The target was a PASTA domain-containing protein from Actinomycetes.

Target sequence: MPSLVGLDLQTAQDTIQTFGVFLSVSHDLLGSRNQVLDSNWIVCDQNVAPGQQVTGDVEGGIDLGVVKREETCP

Starting minibinder sequence: MSVFEQAKLIIEEAKEKAIAAKSRKEMREVLNIHDKMLRKLLEANPELEEEFKSPPRQDLRLILIEILEEKKKQQ

Here is the predicted structure of the unmutated complex.
């Protein structure tokens, strides 16, 4: 698993798909806002740490904590 | 037809095609096609970002996860 922190959510999800995991999810770290335009969100947190092995059979197991571009990671 | 109804129809079509899919490759293609359609629709209407009650692209993914799990039970 590469480090995704600092990437916009669209780029992070594209990167995850290169490992054969197509169905990653995300959540707002500062509230309950919906990620509708993924390019407007920045990854602050990933539940699968950098350097951990990701198998292509675990769909829905990757979850990214995000904030808006203008916001600061908590 | 509103942007909200268009998004719903894209997801409904994806669900039908995912049910009919016979391989992981076909499921990947269903996701890729319909996620692109949703992305294009949403990016063309950025003023509506705060008006969606649920995230359409994540909704699509969750539906496809459900269908994959159901197919595994039918082995």
């Amino acid at each position: 698993m590469p480090s995704l922190v600092g990437l916009d959510l669209q780029t992070a999800q594209d990167t995850i798909q290169t490992f054969g995991v197509f169905l990653s999810v995300s959540h707002d770290l500062l509230g309950s806002r919906n990620q509708v335009l993924d390019s407007n969100w920045i990854v602050c947190d990933q539940n699968v740490a950098p350097g951990q092995q990701v198998t292509g059979d675990v769909e829905g197991g990757i979850d990214l904590g995000v904030v808006k571009r203008e916001e600061t990671c908590p | 037809m509103s942007v909200f109804e268009q998004a719903k129809l894209i997801i409904e079509e994806a669900k039908e095609k995912a049910i009919a899919a016979k391989s992981r490759k076909e499921m990947r293609e269903v996701l890729n096609i319909h996620d692109k359609m949703l992305r294009k629709l949403l990016e063309a209407n950025p003023e509506l970002e705060e008006e969606f009650k649920s995230p359409p692209r994540q909704d699509l993914r969750l539906i496809l996860i459900e269908i994959l799990e159901e197919k595994k039970k039918q082995q």

All structures and outcomes described here were computed rather than measured, and reflect the predicted binding interface.

In the first trial, with L31Y and R57F in place, predicted binding was far weaker than for the parent sequence, here the starting design. Binder L31, on the second helix, had rested against target F22 and L23. Binder R57, on the fourth helix, had formed a hydrogen bond to target Q10 and a salt bridge to D38. Phenylalanine can supply neither interaction, and tyrosine brought a hydroxyl to a nonpolar contact. The variant could not be placed reliably on the target, so either liability remained conjecture.

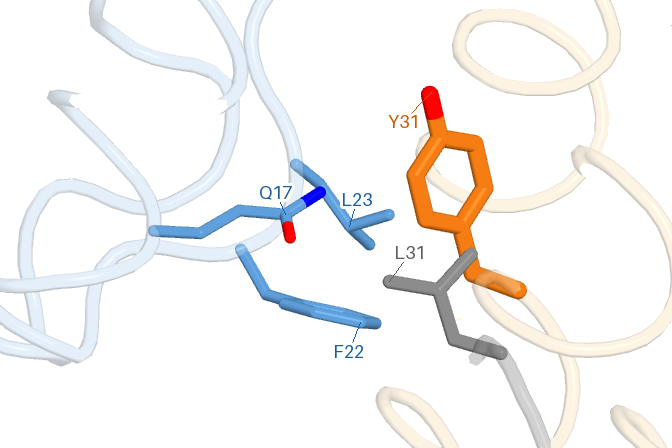
L31Y near target Q17, F22 and L23, with the old side chain in gray, the new one in orange and target residues in blue. Only one of the repeated predictions is pictured each time, with dashes for its possible hydrogen bonds; only those that persist from model to model count as bonds in the text.

The second trial set E49N and K53Q against the parent sequence, and the predicted advantage went to the parent. Binder E49, on the third helix, had lain against target V36 and L37 while forming a hydrogen bond to N40 and a salt bridge to K68. The shorter, neutral asparagine kept only the nonpolar contacts. Binder loop residue 53 bonded to target N34 through its backbone, and glutamine preserved that link. The visible loss was therefore at position 49, although neither change was tested alone.

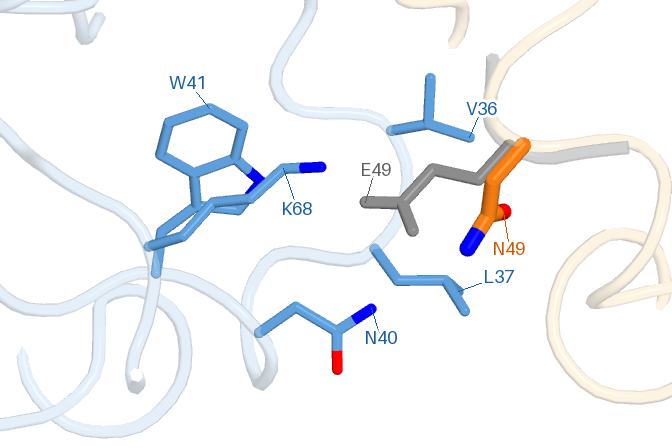
E49N beside target V36, L37, N40, W41 and K68.

For R28H and E49R, in the third trial, the prediction was a large loss in affinity. Binder R28 had leaned on the ring of target F22, and histidine offered less reach. Arginine at binder position 49 reversed the charge facing target K68, which could have turned attraction into repulsion. No dependable model of the complex emerged to test either idea.

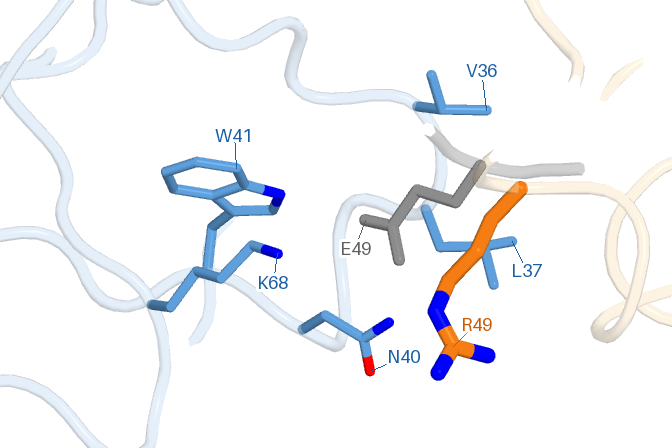
E49R with target V36, L37, N40, W41 and K68.

The variant of the fourth trial, carrying R39Y, E49D and E50K, looked like a far worse binder than the parent sequence in the prediction. Binder R39 had touched target Q10, while binder E49 and E50 had both paired with target K68. The changes put a rigid ring at the first site, shortened one acid and replaced the other with a base. The surroundings of target K68 plausibly became less complementary, but the bound arrangement was too uncertain to show it.

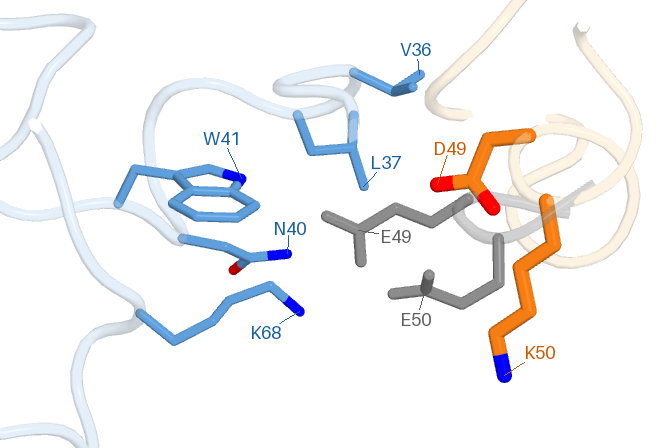
E49D and E50K near target V36, L37, N40, W41 and K68.

In the fifth trial, the sequence containing R39H, E49I and Q58L was predicted to bind more loosely. Binder H39 gained a hydrogen bond to target Q10. However, binder I49 kept only the contacts with target V36 and L37, and binder L58 stayed against target V25 without the glutamine's hydrogen bond to the S26 backbone. Binder F52 also lost its backbone bond to target N34, and binder D35 came close to the like-charged target D14. New contacts with target F22 and Q35 apparently did not make up for these polar costs.

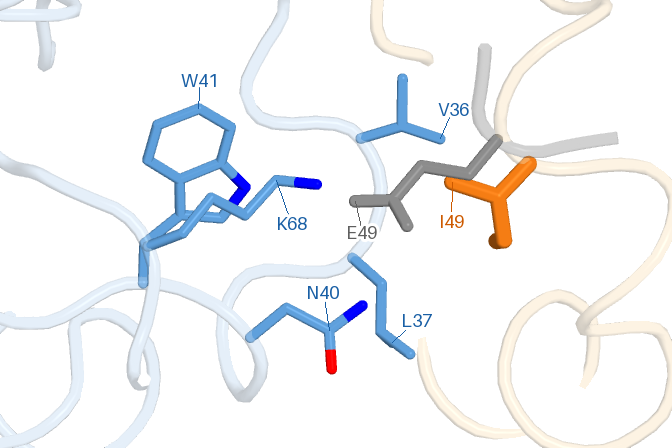
E49I alongside target V36, L37, N40, W41 and K68.

The sixth trial combined P55L, L64I and I65V, and computed affinity declined steeply from the parent sequence. Binder P55, in the loop before the fourth helix, had sat against target N34. Binder L64 and I65 had covered target L23, with I65 also reaching G60. The changes freed the loop from proline's constraint, moved a branch point closer to the helix backbone and shortened a side chain. Any of these might have spoiled the fit, but the variant had no well-defined position on the target.

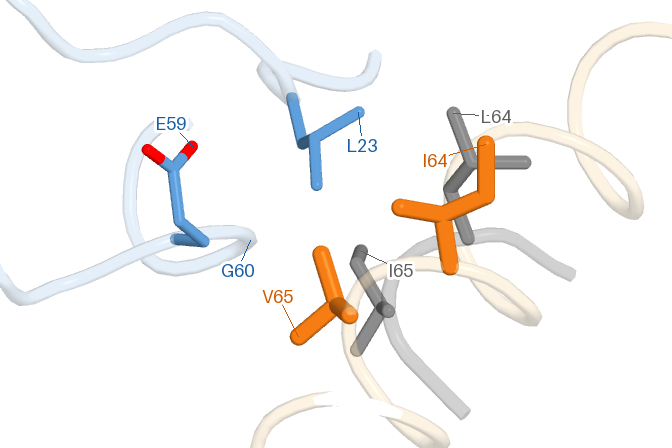
I65V and L64I near target L23, E59 and G60, with the variant superimposed on the parent structure.

With F52I and Q58Y in place, in the seventh trial, modelled binding was much weaker than for the parent sequence. Binder F52 had laid its ring against target V36 while its backbone bonded to N34. Binder Q58 had met the target strand bearing V25 and S26. Isoleucine offered less surface, and tyrosine could hardly reproduce the geometry of a glutamine amide. These remained inferences, since the docking of the variant was unresolved.

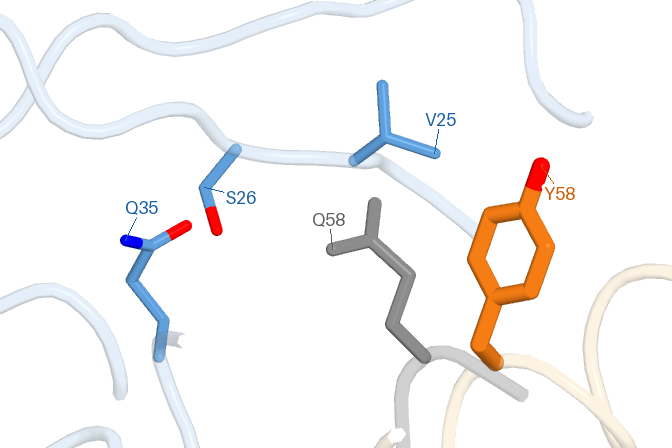
Q58Y beside target V25, S26 and Q35.

The eighth trial compared P56A, R57N and K72F with the parent sequence, and the prediction strongly favored the parent. Binder P56 and K72 had only grazed target V36 and D57, respectively. Binder R57 had the more substantial role, and asparagine lacked both its length and its charge for linking target Q10 and D38. That made R57N a reasonable suspect, though no trustworthy complex was obtained and the other changes could have contributed.

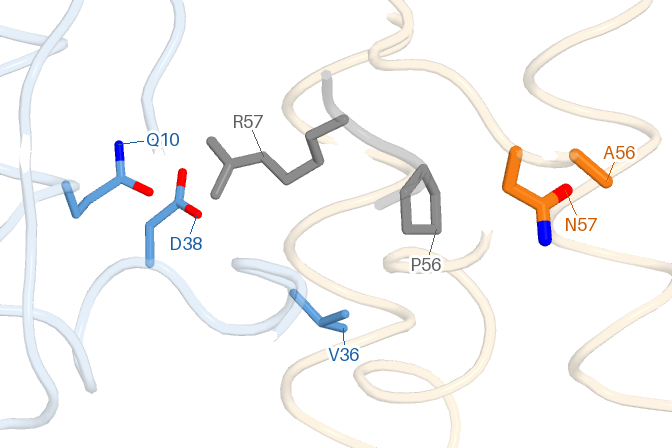
R57N and P56A near target Q10, V36 and D38, with the variant overlaid on the parent structure.

For K25A, K53P and I63M, in the ninth trial, the prediction was a gain in affinity. Binder positions 25 and 63 had no persistent target contact before or after. Binder P53 kept the backbone hydrogen bond to target N34, which proline can accept through its carbonyl. Elsewhere the interface shifted: binder M27 met target F22, binder R61 bonded to the target S24 backbone, and binder L62 reached target L23 as binder L31, R61 and L64 withdrew from it. Proline may have stiffened the loop in a useful shape, but the contacts of the changed residues did not explain the gain. This variant became the parent sequence.

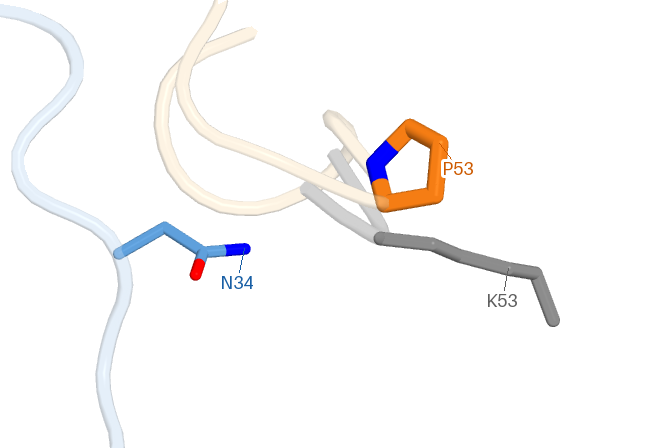
K53P next to target N34.

The R28A, D35I and R39K variant of the tenth trial was modelled as a far poorer binder than the new parent sequence. In that parent, binder R28 hydrogen-bonded to the target G20 backbone, binder D35 bonded to target Q17, and binder R39 formed a salt bridge with target D14. All these links disappeared, although binder A28 still touched target F22 and binder K39 still touched target Q10. Binder R61 also lost its bond to target S24, and binder K72 its salt bridge to target E59. Stripping polar groups from the second helix seemed to disturb the wider interface.

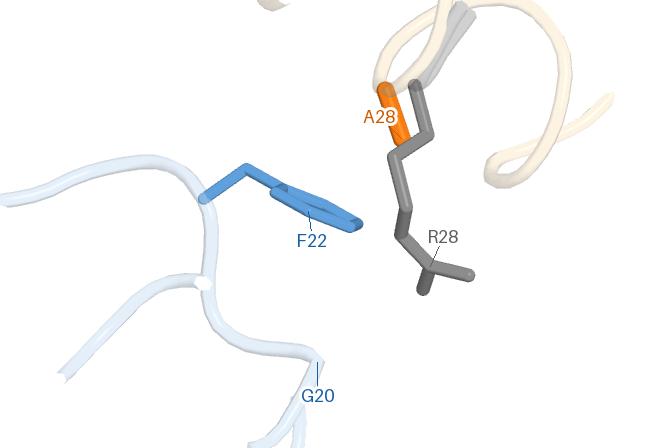
R28A with target G20 and F22.

In the eleventh trial, the sequence containing L31F and E49A was predicted to bind more tightly. Binder L31 had been touching only target F22, whereas the broader phenylalanine reached both F22 and L23. Binder A49 gave up the glutamate's hydrogen bonds to target N40 and W41 and its salt bridge to K68, but touched V36 as well as L37. Binder R24 gained a bond to the target G56 backbone and binder N32 one to target Q17, while binder P53 and Q58 lost bonds to target N34 and S26.

The polar contacts of binder E49 were thus dispensable in this setting, despite their loss in earlier, less successful variants. Better coverage of the target's hydrophobic patches may have outweighed them, though the credit could not be divided between the changes. Both were carried into the parent sequence.

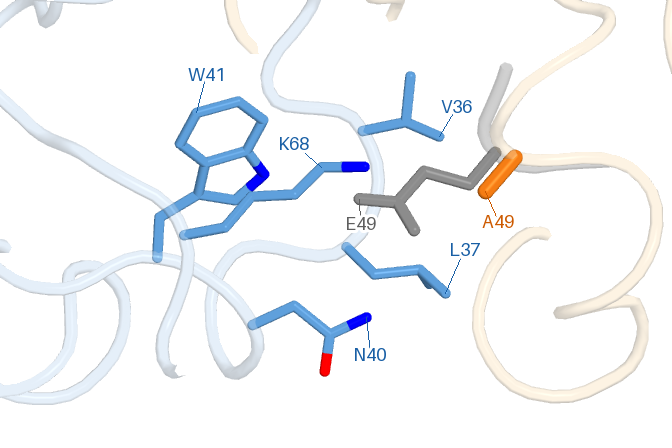
E49A among target V36, L37, N40, W41 and K68.

The twelfth trial introduced R39K, F52V and L64F, and predicted affinity fell far below that of the parent sequence. Binder K39 only brushed target Q10. Binder V52 retained its links to target N34 and V36, and binder F64 still met target L23. However, binder A49 lost target V36, binder R61 lost target Q13, and binder R24 lost its bond to target G56. A smaller side chain at one hydrophobic patch and a larger one at the other may have altered how the binder sat.

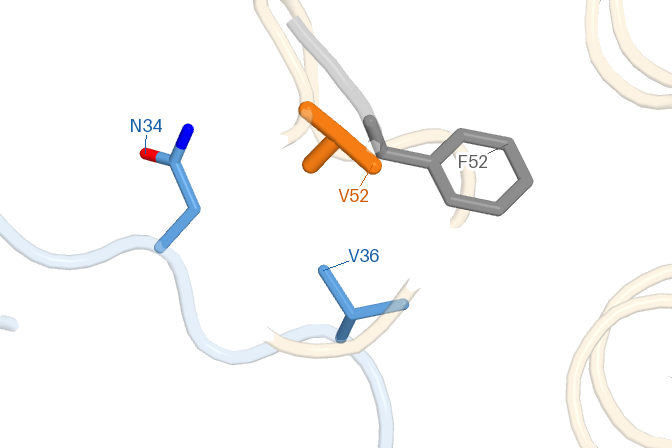
F52V beside target N34 and V36.

With P46I, A49D and R61N in place, in the thirteenth trial, computed binding was far weaker than for the parent sequence. Binder R61 had lain against target Q13 and L23 and hydrogen-bonded to the F22 and S24 backbones and the S24 side chain. Asparagine kept only the L23 contact. Binder I46 made firmer contact with target L37, and binder D49 restored links to target N40 and K68 while losing V36. Recovering that salt bridge did not rescue the variant, and the loss of the arginine's network was the most evident cost.

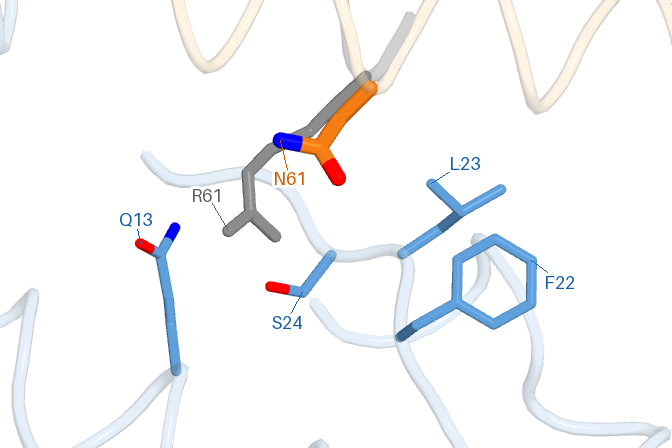
R61N with target Q13, F22, L23 and S24.

In the fourteenth trial, R28K and R39D were weighed against the parent sequence, which held the predicted advantage. Binder K28 still lay against target F22, though without arginine's flat guanidinium group. Binder D39 made only marginal contact with target Q10. It also put a negative charge near target D14, an earlier partner of the arginine, which may have added to the cost.

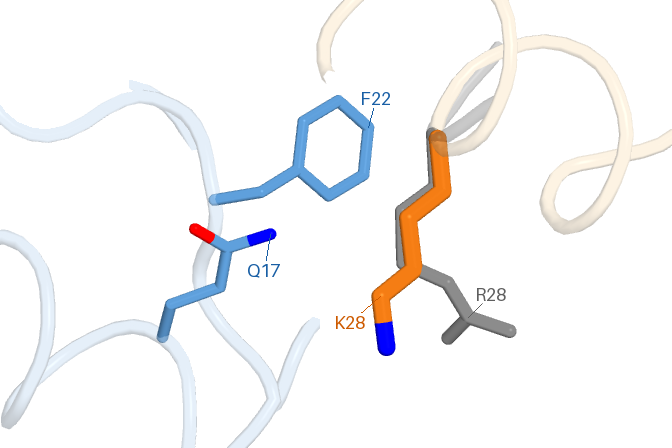
R28K near target Q17 and F22.

For R24Y and F52M, in the fifteenth trial, the prediction was a loss in affinity. Binder R24 had bonded to the backbones of target G20 and G56, touched F22 and formed a salt bridge with E59. Tyrosine kept the G20 and F22 interactions, but lost G56 and offered E59 only a neutral hydrogen bond. Binder M52 preserved the contacts with target N34 and V36, while binder R61 slipped from target Q13. This acidic, carbonyl-lined site appeared better suited to arginine, although the methionine may also have mattered.

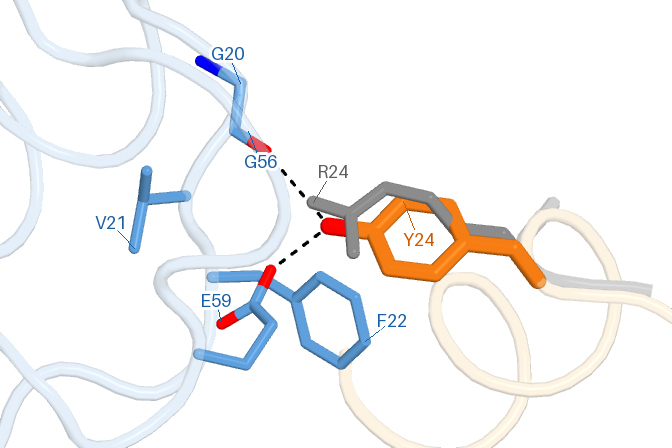
R24Y among target G20, V21, F22, G56 and E59.

The R28K and L64Q variant of the sixteenth trial looked, in the model, like a much worse binder than the parent sequence. Binder K28 and Q64 remained against target F22 and L23, respectively, but binder R24 lost its bond to target G56 and binder R61 lost target Q13. Because R28K had also been part of the milder decline with R39D, suspicion fell on L64Q, which put a polar amide against a hydrophobic side chain.

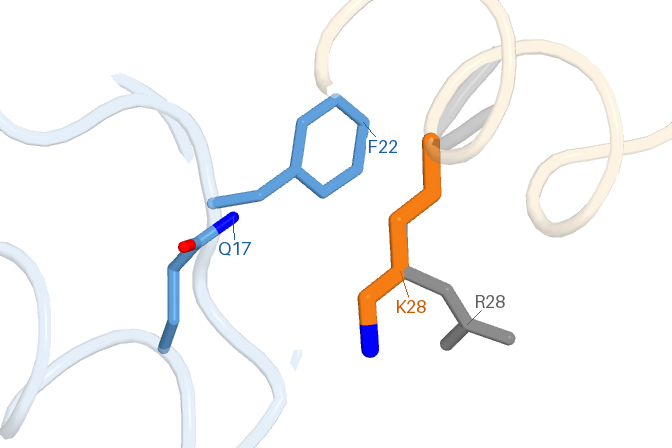
R28K shown with target Q17 and F22.

In the seventeenth trial, the sequence containing E50D, P55S and R57H was predicted to bind more loosely. Binder D50 kept the salt bridge to target K68, and binder S55 traded contact with target N34 for a hydrogen bond to the Q35 backbone. Binder H57 touched target D38 but lost both the salt bridge and the bond to Q10. Binder R39 picked up polar links to target Q10 and D14, and binder P53 regained target N34, while binder R24 left target G56. The new bonds apparently did not compensate for the lost ones.

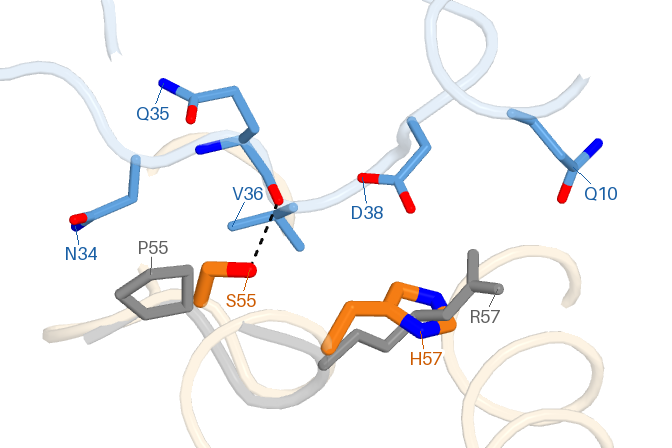
P55S and R57H near target Q10, N34, Q35, V36 and D38.

The best design was the one from the eleventh trial, carrying K25A, L31F, E49A, K53P and I63M. Its interface was modelled with confidence, and its predicted binding was far better than that of the starting design.

Final sequence: MSVFEQAKLIIEEAKEKAIAAKSRAEMREVFNIHDKMLRKLLEANPELAEEFPSPPRQDLRLMLIEILEEKKKQQ

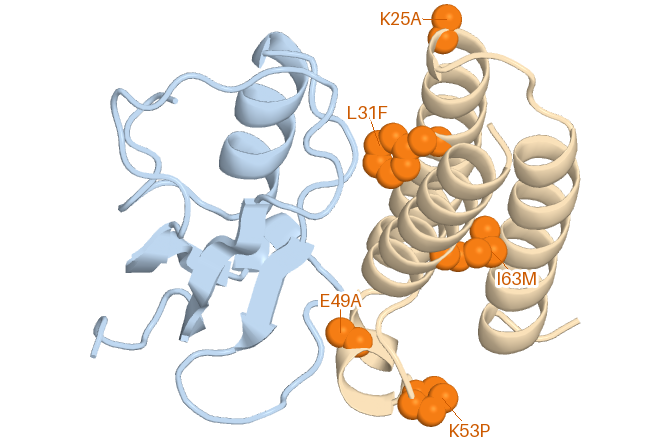
The whole final complex, with the target in pale blue, the binder in pale orange and side chains that differ from the start as orange spheres.

The predictions favored a binder that covered two hydrophobic patches on this target. Target F22 and L23 were best served by phenylalanine at binder position 31, supported by R28, L64 and I65. Target V36 and L37 were met by binder L42, a small alanine at 49 and an aromatic F52, whose backbone bonded to target N34 from a loop containing prolines at 53 and 55.

Around these patches, the predictions favored long polar side chains. Binder R24 engaged target E59 and nearby backbone carbonyls, R57 linked target Q10 and D38, and R61 bonded along target F22 to S24. Binder R39 met target Q10, N32 met target Q17, Q58 met the target S26 backbone, and an acid at 50 paired with target K68. The changes to avoid were replacing the interface arginines, introducing polar groups against target L23, shrinking binder F52 and placing positive charge opposite target K68. Since every trial combined changes, these preferences were better supported as a pattern than at any single position.